# Substitutions in a minibinder against a Blautia VanW family protein

The target was a VanW family protein from Blautia.

Target sequence: MLYRDVLGSYTTYGGGSSGRIANIQLACESRNDVILNPGDTFSYNDTVGERTIERGFQSAPVIANGQLVPGIGWGICQVSSTLYAACLNAGLEIVERYPHSKPVAYIPSGMDATVSWGILDYKFKNNTEYPVKIQDSYANGAIFVQILGTREG

Starting binder sequence: SKEELISLIKELKGYIEKFFDEGSSEAYENGLEAGRKIRRILKADPNPSVNLQKYLFKVAMMYGVSIQDGVDVDKDELLNIVDKLLAAAKQ

Predicted structure:
């Protein structure tokens, strides 16, 4: 039976403002129930798409030089980091990953993966013998990602 | 081309400066777009400079990622990396 096993999972906390939460929810919805056959490579940017207002991503405050300024796509790297941590726990092959240059509050150093449309991407390969499925959700200030698949036996 | 790459890096620098000086969302997004154009040139190069890629990715991590995650980014440190990117493009 396919997708009977949780190969790996991870949870991160911190939703923030309504704009940040909306971006997290949209990114989770864009990746939910994505299936990778054996040998398939996942691309975060190809799957989620460009983070634009037209696609429903919202402006949220960022900090620059002590000032709050609007930025589109706030929260996206928390989602990509949670996915990366789940992939590590699942033992999946990492194809492309860029860590943050400094620690972030929502995930331990070494378990993060950054994305920036058109420049930085997160990619992994289903190196198992069976299809895998990504399931993402956001609820009650938490991003939960699990990788479903099939273990022998 | 080399001249196009240098021009784009100068645009990137100018948008980063404007973003820090004025707090403009438009400047922020224009800086990201300049970065994407630079990336496309490097992707089209069959043998791209290691230093160009290194400095572009570092600018993208500081400007496009850290700022979006609410991490305070030092303007002078970021602009120093952009200057290294520019110097690499001139080689």
């Amino acid at each position: 039976m396919l997708y009977r096993d949780v190969l790996g999972s991870y949870t991160t906390y911190g939703g923030g403002s309504s704009g940040r939460i909306a971006n997290i929810q949209l990114a989770c919805e864009s990746r939910n129930d994505v299936i990778l056959n054996p040998g398939d490579t996942f691309s975060y940017n190809d799957t989620v798409g460009e983070r634009t207002i037209e696609r429903g991503f919202q402006s949220a405050p960022v900090i620059a030089n002590g000032q709050l300024v609007p930025g589109i796509g706030w929260g996206i790297c928390q989602v990509s980091s949670t996915l990366y941590a789940a992939c590590l726990n699942a033992g999946l092959e990492i194809v492309e990953r860029y860590p943050h240059s400094k620690p972030v509050a929502y995930i331990p150093s070494g378990m993060d993966a950054t994305v920036s449309w058109g420049i930085l991407d997160y990619k992994f390969k289903n190196n198992t013998e069976y299809p895998v499925k990504i399931q993402d959700s956001y609820a009650n200030g938490a991003i939960f990602v699990q990788i479903l698949g099939t273990r022998e036996g | 081309s080399k001249e196009e790459l240098i021009s784009l890096i100068k645009e990137l620098k100018g948008y980063i400066e404007k973003f820090f000086d004025e707090g403009s969302s438009e400047a922020y997004e224009n800086g990201l777009e300049a970065g994407r154009k630079i990336r496309r040139i490097l992707k089209a190069d069959p043998n791209p400079s290691v230093n160009l890629q290194k400095y572009l990715f570092k600018v993208a991590m500081m400007y496009g990622v850290s700022i979006q995650d609410g991490v305070d980014v030092d303007k002078d440190e970021l602009l120093n990396i952009v200057d290294k990117l520019l110097a690499a493009a001139k080689q």

All structures and effects on binding described here were predicted by computation, not measured in a laboratory.

## Candidate 1: F20L, R36Y, L56M

The binder substitutions were F to L at position 20, R to Y at position 36 and L to M at position 56. F20 had contacted target N65, and L56 had grazed target I119. R36, in helix 2, had lain against target W117, G118 and I119, hydrogen bonding to the W117 backbone. The changes likely made the binder far looser than its parent, the starting design. No reliable pose emerged to show which was responsible.

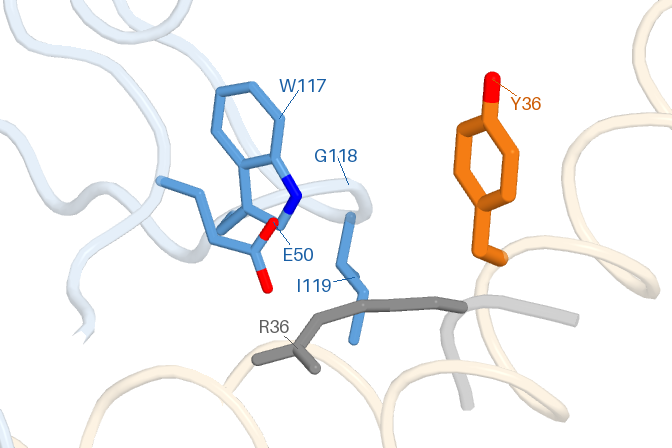
R to Y at position 36 is shown with the old side chain gray, the new one orange, and target E50, W117, G118 and I119 blue. The close-ups each come from a single predicted structure, whose polar contacts are dashed; the text counts only contacts that most of the models share.

## Candidate 2: G23V, V65Q

G to V at position 23 altered a loop residue that had brushed target Q67 and V69. V to Q at position 65 altered a helix 3 contact with target C77 and T114. In the model, the pair appeared to leave the binder worse at binding. Its placement was uncertain, but a polar glutamine may have fitted the valine's site poorly.

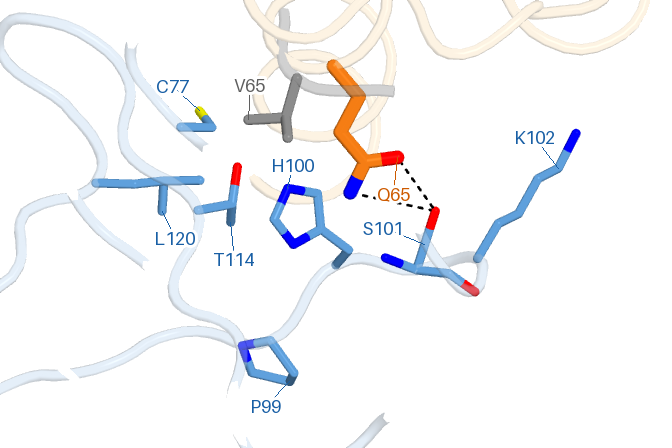
V to Q at position 65 is shown near target C77, H100 and T114.

## Candidate 3: R36K, Q68W

R to K at position 36 and Q to W at position 68 replaced residues hydrogen bonded to the target backbone at W117 and I72, respectively. The binder's predicted hold was much weaker, with no dependable pose. Lysine kept the positive charge, so charge at position 36 did not by itself preserve predicted binding in this combination.

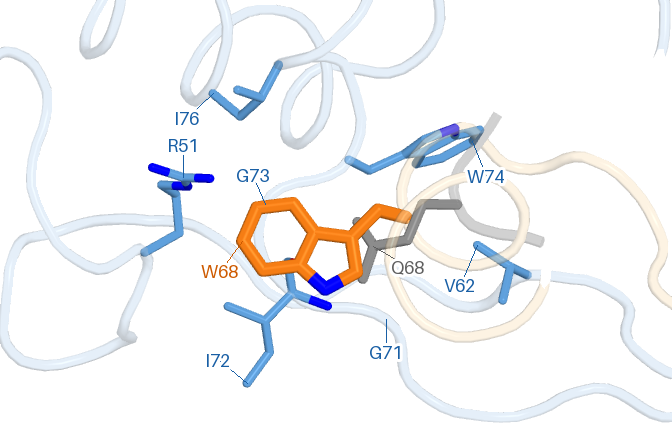
Q to W at position 68 is shown near target V62, I72 and W74.

## Candidate 4: R36Y, I67W

R to Y at position 36, facing target W117 to I119, accompanied I to W at position 67, which had rested on target V62. The prediction was a far worse binder. No pose was established, although two bulky rings may have been hard to accommodate.

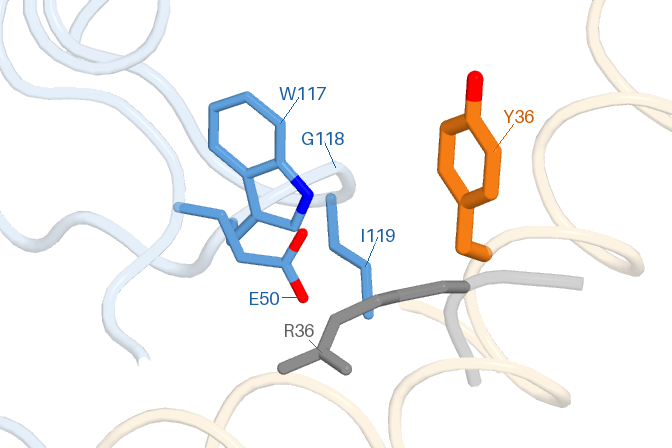
R to Y at position 36 is shown beside target W117, G118 and I119.

## Candidate 5: S25W, R36A

In helix 2, S to W at position 25 changed a contact with target P70, and R to A at position 36 changed the partner of target W117. Set against the parent, this candidate was a much weaker binder in the model and could not be placed reliably. Alanine lacks arginine's reach and side-chain hydrogen bonding, which plausibly contributed.

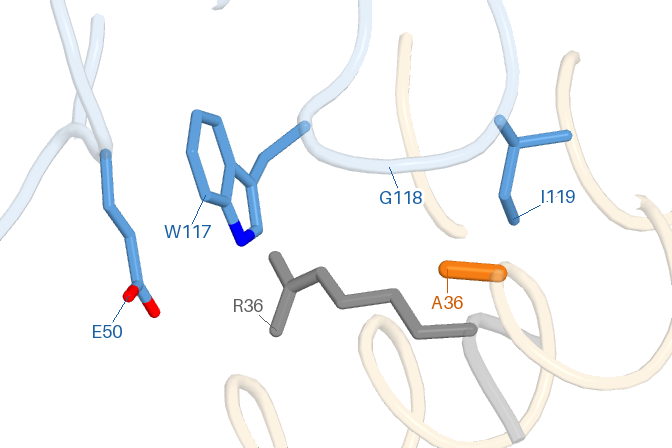
R to A at position 36 is shown beside target W117, G118 and I119.

## Candidate 6: R36K, I67M, Q68E

This candidate combined R to K at position 36, I to M at position 67 and Q to E at position 68. The old residues had engaged target W117 to I119, V62 and I72, respectively. The set likely made the binder far looser than the parent. Its pose was unresolved, but lysine may have been a poor mimic of arginine's flat guanidinium group.

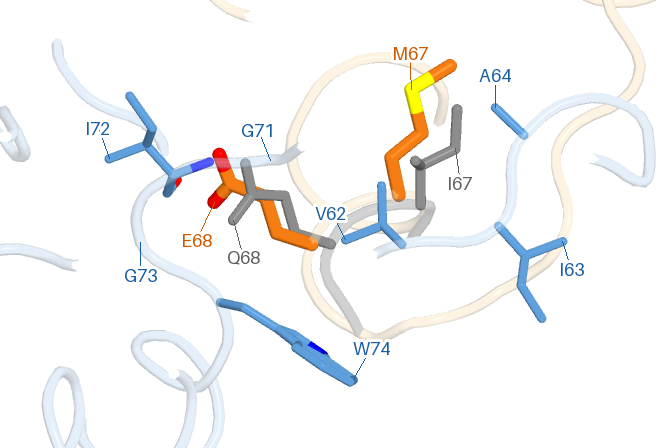
Q to E at position 68 and I to M at position 67 are shown near target V62, I72 and W74.

## Candidate 7: R36Y, I67Y, Q68M

The same contacts with target W117 to I119, V62 and I72 were altered by R to Y at position 36, I to Y at position 67 and Q to M at position 68. The modelled binder appeared far worse at binding and had no trustworthy pose. Loss of R36 was again a possible cause.

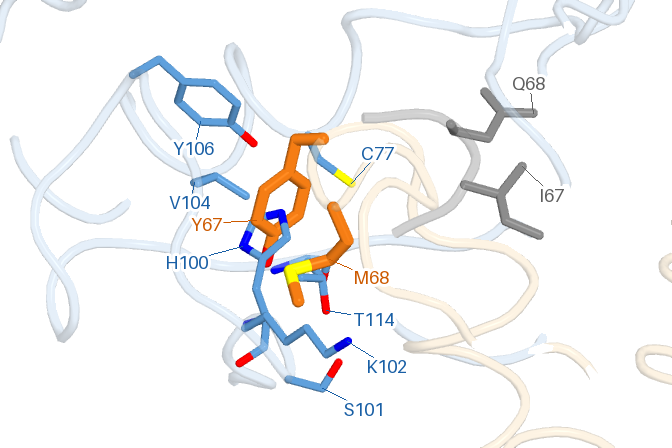
Q to M at position 68 and I to Y at position 67 are overlaid on the parent's pose near target C77, H100 and Y106.

## Candidate 8: N47D, M61F, I67D

The substitutions were N to D at position 47, M to F at position 61 and I to D at position 67. Loop residue N47 had made no steady contact, M61 had grazed target P99, T114 and L120, and I67 had contacted target V62. The computed hold on the target was weaker. Without a reliable pose, contacts could not explain the decline.

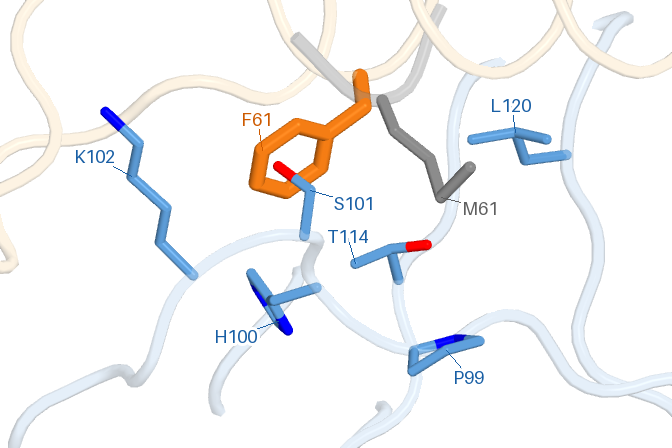
M to F at position 61 is shown near target P99, T114 and L120.

## Candidate 9: S25Q, I67D, Q68M

S to Q at position 25, I to D at position 67 and Q to M at position 68 replaced the partners of target P70, V62 and I72, respectively. The predicted result was essentially no change in binding, and the parent was retained.

Binder D67 formed a salt bridge with target R20, lay against target C77 and Y106, and hydrogen bonded to target Y106 and the Q78 backbone. Binder Q25 only brushed target P70 and I72, as M68 did target W74, while binder D69 lost its hydrogen bond to target H100. The new polar contacts may have offset the losses.

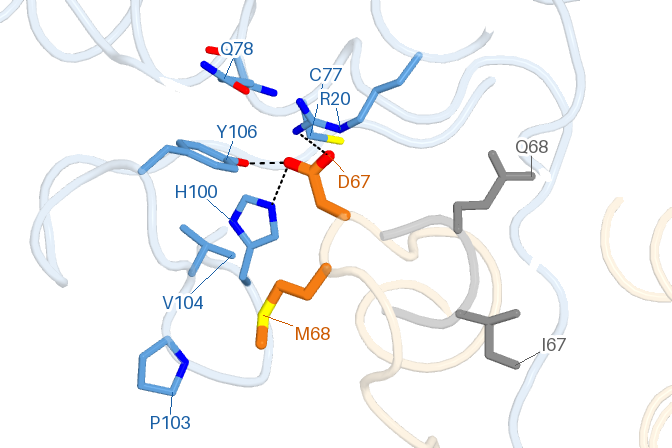
Q to M at position 68 and I to D at position 67 are shown near target R20, Q78 and Y106, with the parent overlaid on the new pose.

## Candidate 10: R36Q, D69S

R to Q at position 36 and D to S at position 69, in helix 3, replaced hydrogen bond partners of the target's W117 backbone and H100. Compared with the parent, the candidate was predicted to bind far more weakly, with no settled pose. The shorter, neutral glutamine may have failed to reproduce the arginine's contacts.

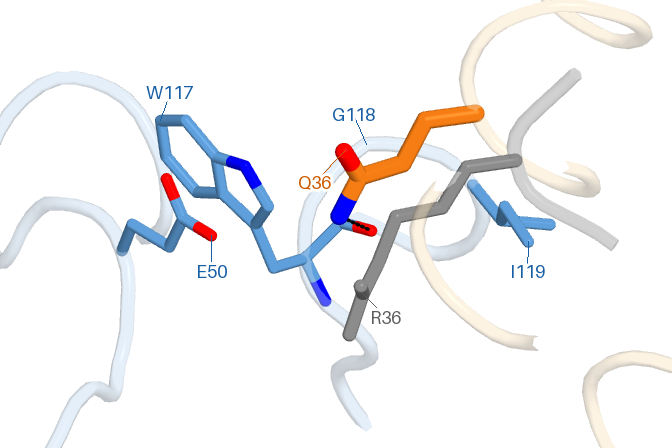
R to Q at position 36 is shown beside target W117, G118 and I119.

## Candidate 11: S25M, V65M, V71M

The substitutions were S to M at position 25, V to M at position 65 and V to M at position 71. S25 had contacted target P70, V65 had contacted target C77 and T114, and loop residue V71 had grazed target K102. Together they likely made the binder far looser. No pose was secure, but methionine, like glutamine earlier, may have been too long for position 65.

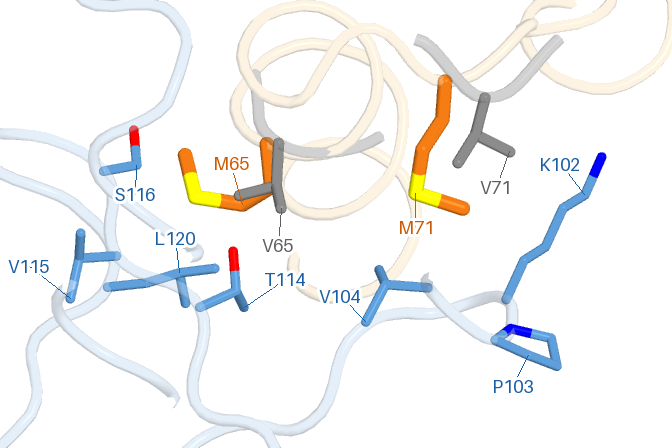
V to M at positions 65 and 71 is shown near target K102, T114 and L120.

## Candidate 12: F19H, L56H, V65L

F to H at position 19 altered a helix 1 contact with target A64 and V69. It came with L to H at position 56, which had grazed target I119, and V to L at position 65, against target C77 and T114. In the model, binding appeared far worse, and the pose was uncertain. Polar histidines may have weakened nonpolar packing, or leucine may have crowded the valine's site.

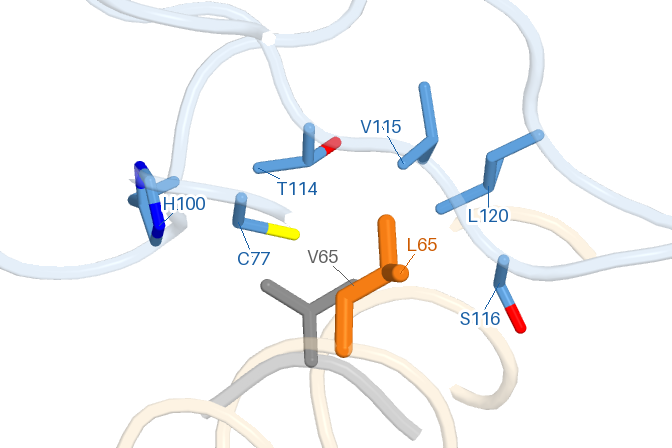
V to L at position 65 is overlaid on the parent's pose near target C77, T114 and L120.

## Candidate 13: R36L, D69M

R to L at position 36 and D to M at position 69 changed the residues bonded to target W117 and H100. The predicted hold was much weaker, and no clear pose emerged. Neither nonpolar side chain would be expected to maintain the original hydrogen bonds.

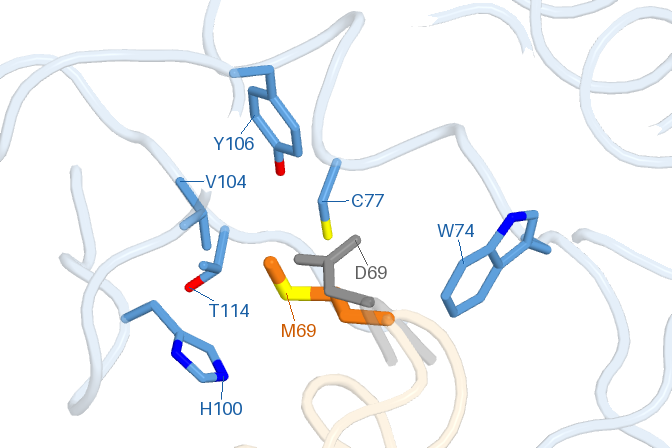
D to M at position 69 is shown near target W74, H100 and Y106.

## Candidate 14: R36N, G70N

R to N at position 36, facing target W117 to I119, was paired with G to N at position 70, a loop site without steady target contact. The model returned a far worse binder with no dependable placement. Asparagine may have been too short to reach the target's W117 backbone.

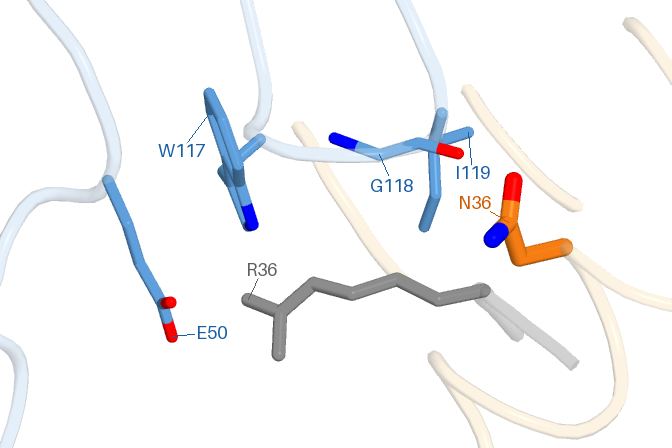
R to N at position 36 is shown beside target W117, G118 and I119.

## Candidate 15: F20Y, S25L, I67Q

F to Y at position 20, S to L at position 25 and I to Q at position 67 altered contacts with target N65, P70 and V62, respectively. Set against the parent, this was a roughly equivalent binder in the prediction, and it was not carried forward.

Binder Y20 still contacted target N65, L25 covered target P70 and I72, and Q67 only skimmed target V62 to A64. Binder D72 gained contact with target I63. Added packing may have balanced the looser contact at position 67.

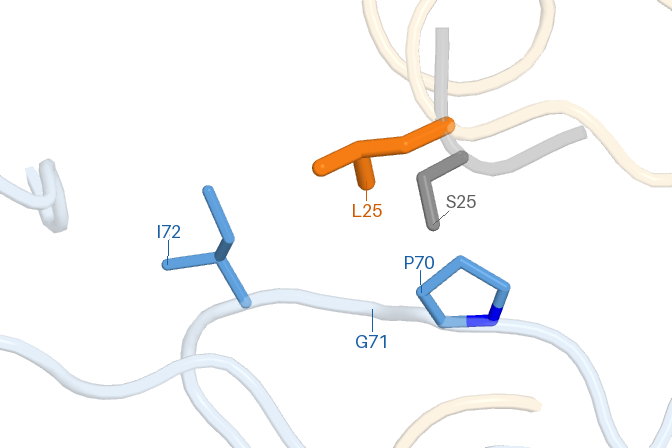
S to L at position 25 is shown beside target P70, G71 and I72.

## Candidate 16: V59E, D69S

Helix 3 received V to E at position 59, which had no steady target contact, and D to S at position 69, which had hydrogen bonded to target H100. The pair likely made the binder far tighter, and this candidate became the parent.

Binder S69 kept the hydrogen bond and also nestled against target H100, whereas E59 made no steady contact. The pose shifted, bringing binder Y28, L32 and K58 onto target W74, I119 and Y98, respectively. Binder F57 left target Y98 and L120, and binder A60 left target I119.

A small, neutral serine may have allowed better seating, while the glutamate may have acted indirectly. Neither was tested alone, and the same serine had accompanied a large predicted loss in candidate 10, which lacked R36.

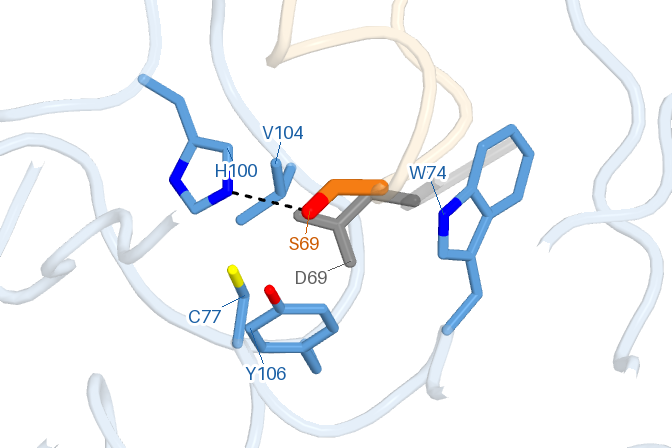
D to S at position 69 is shown near target W74, H100 and Y106.

## Candidate 17: G70M, V73L

The new parent received two loop substitutions, G to M at position 70 and V to L at position 73. G70 had brushed target V62 and I63, and V73 had no steady contact. The modelled binder appeared far worse at binding, and the parent was kept. No reliable pose was found, but the loop may have needed glycine's small size or backbone freedom.

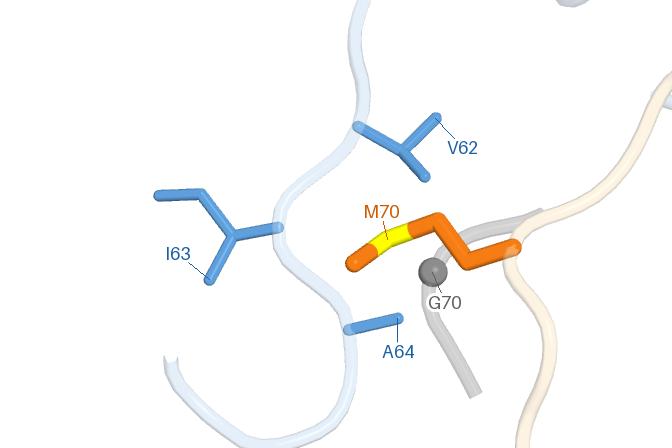
G to M at position 70 is overlaid on the parent's pose beside target V62, I63 and A64.

## Candidate 18: S25T, L32F, L52K

S to T at position 25 and L to F at position 32 changed helix 2 contacts with target P70 and I119. L to K at position 52 changed a helix 3 site without steady contact. The predicted hold was stronger than the parent's, and all three were kept.

Binder T25 hydrogen bonded to the target's P70 backbone, F32 lay against target S116 and I119, and K52 made no steady contact. Binder R39 gained a hydrogen bond to the target's G118 backbone, and binder V65 gained contact with target T114. Binder M62 exchanged target L120 for P99, while binder Q68 lost contact with target C77 and its bond to the target's V115 backbone. A hydroxyl suited to exposed backbone and a broader nonpolar ring may both have helped, although their effects were not separated.

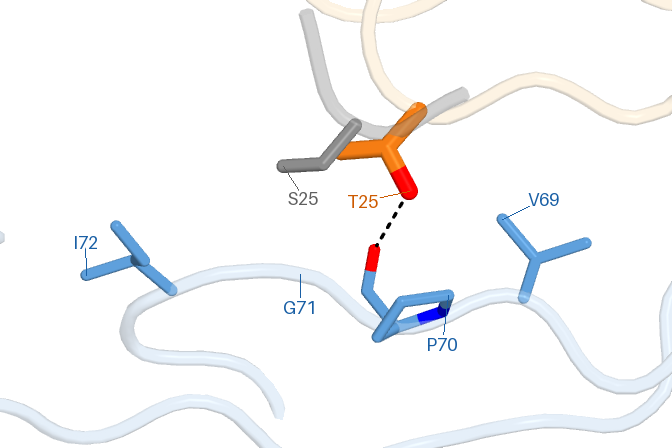
S to T at position 25 is shown beside target V69, P70, G71 and I72.

## Final design

Candidate 18 was the best design, predicted to bind far better than the start. It carried its own three substitutions and both from candidate 16.

Final binder sequence: SKEELISLIKELKGYIEKFFDEGSTEAYENGFEAGRKIRRILKADPNPSVNKQKYLFKEAMMYGVSIQSGVDVDKDELLNIVDKLLAAAKQ

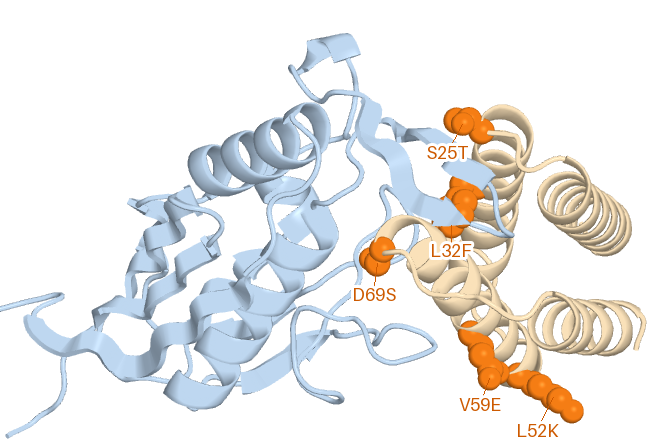
The final complex is shown with the target pale blue, the binder pale orange and side chains that differ from the start as orange spheres.

## What the predictions favored

The predictions favored arginine at binder position 36, lying along target W117 to I119 and bonding to the backbone there, as binder R39 also did. Nonpolar packing came from binder F32, F57 and M61 around target I119, binder F19 on target A64 and V69, and binder Y28 on target W74. Binder F20 and K58 engaged target N65 and Y98, respectively.

Elsewhere, the favored design used compact side chains: threonine at position 25 against the target's P70 backbone, valine at 65 against target T114 and L120, and serine at 69 against target H100, introduced together with glutamate at 59. Binder positions 20, 25, 67 and 68 tolerated some variation in the starting design.

The predictions argued against replacing binder R36, even with lysine, against enlarging V65 and, more tentatively, against adding a side chain at G70. Every candidate with such a change was predicted to bind worse, although each also carried other substitutions.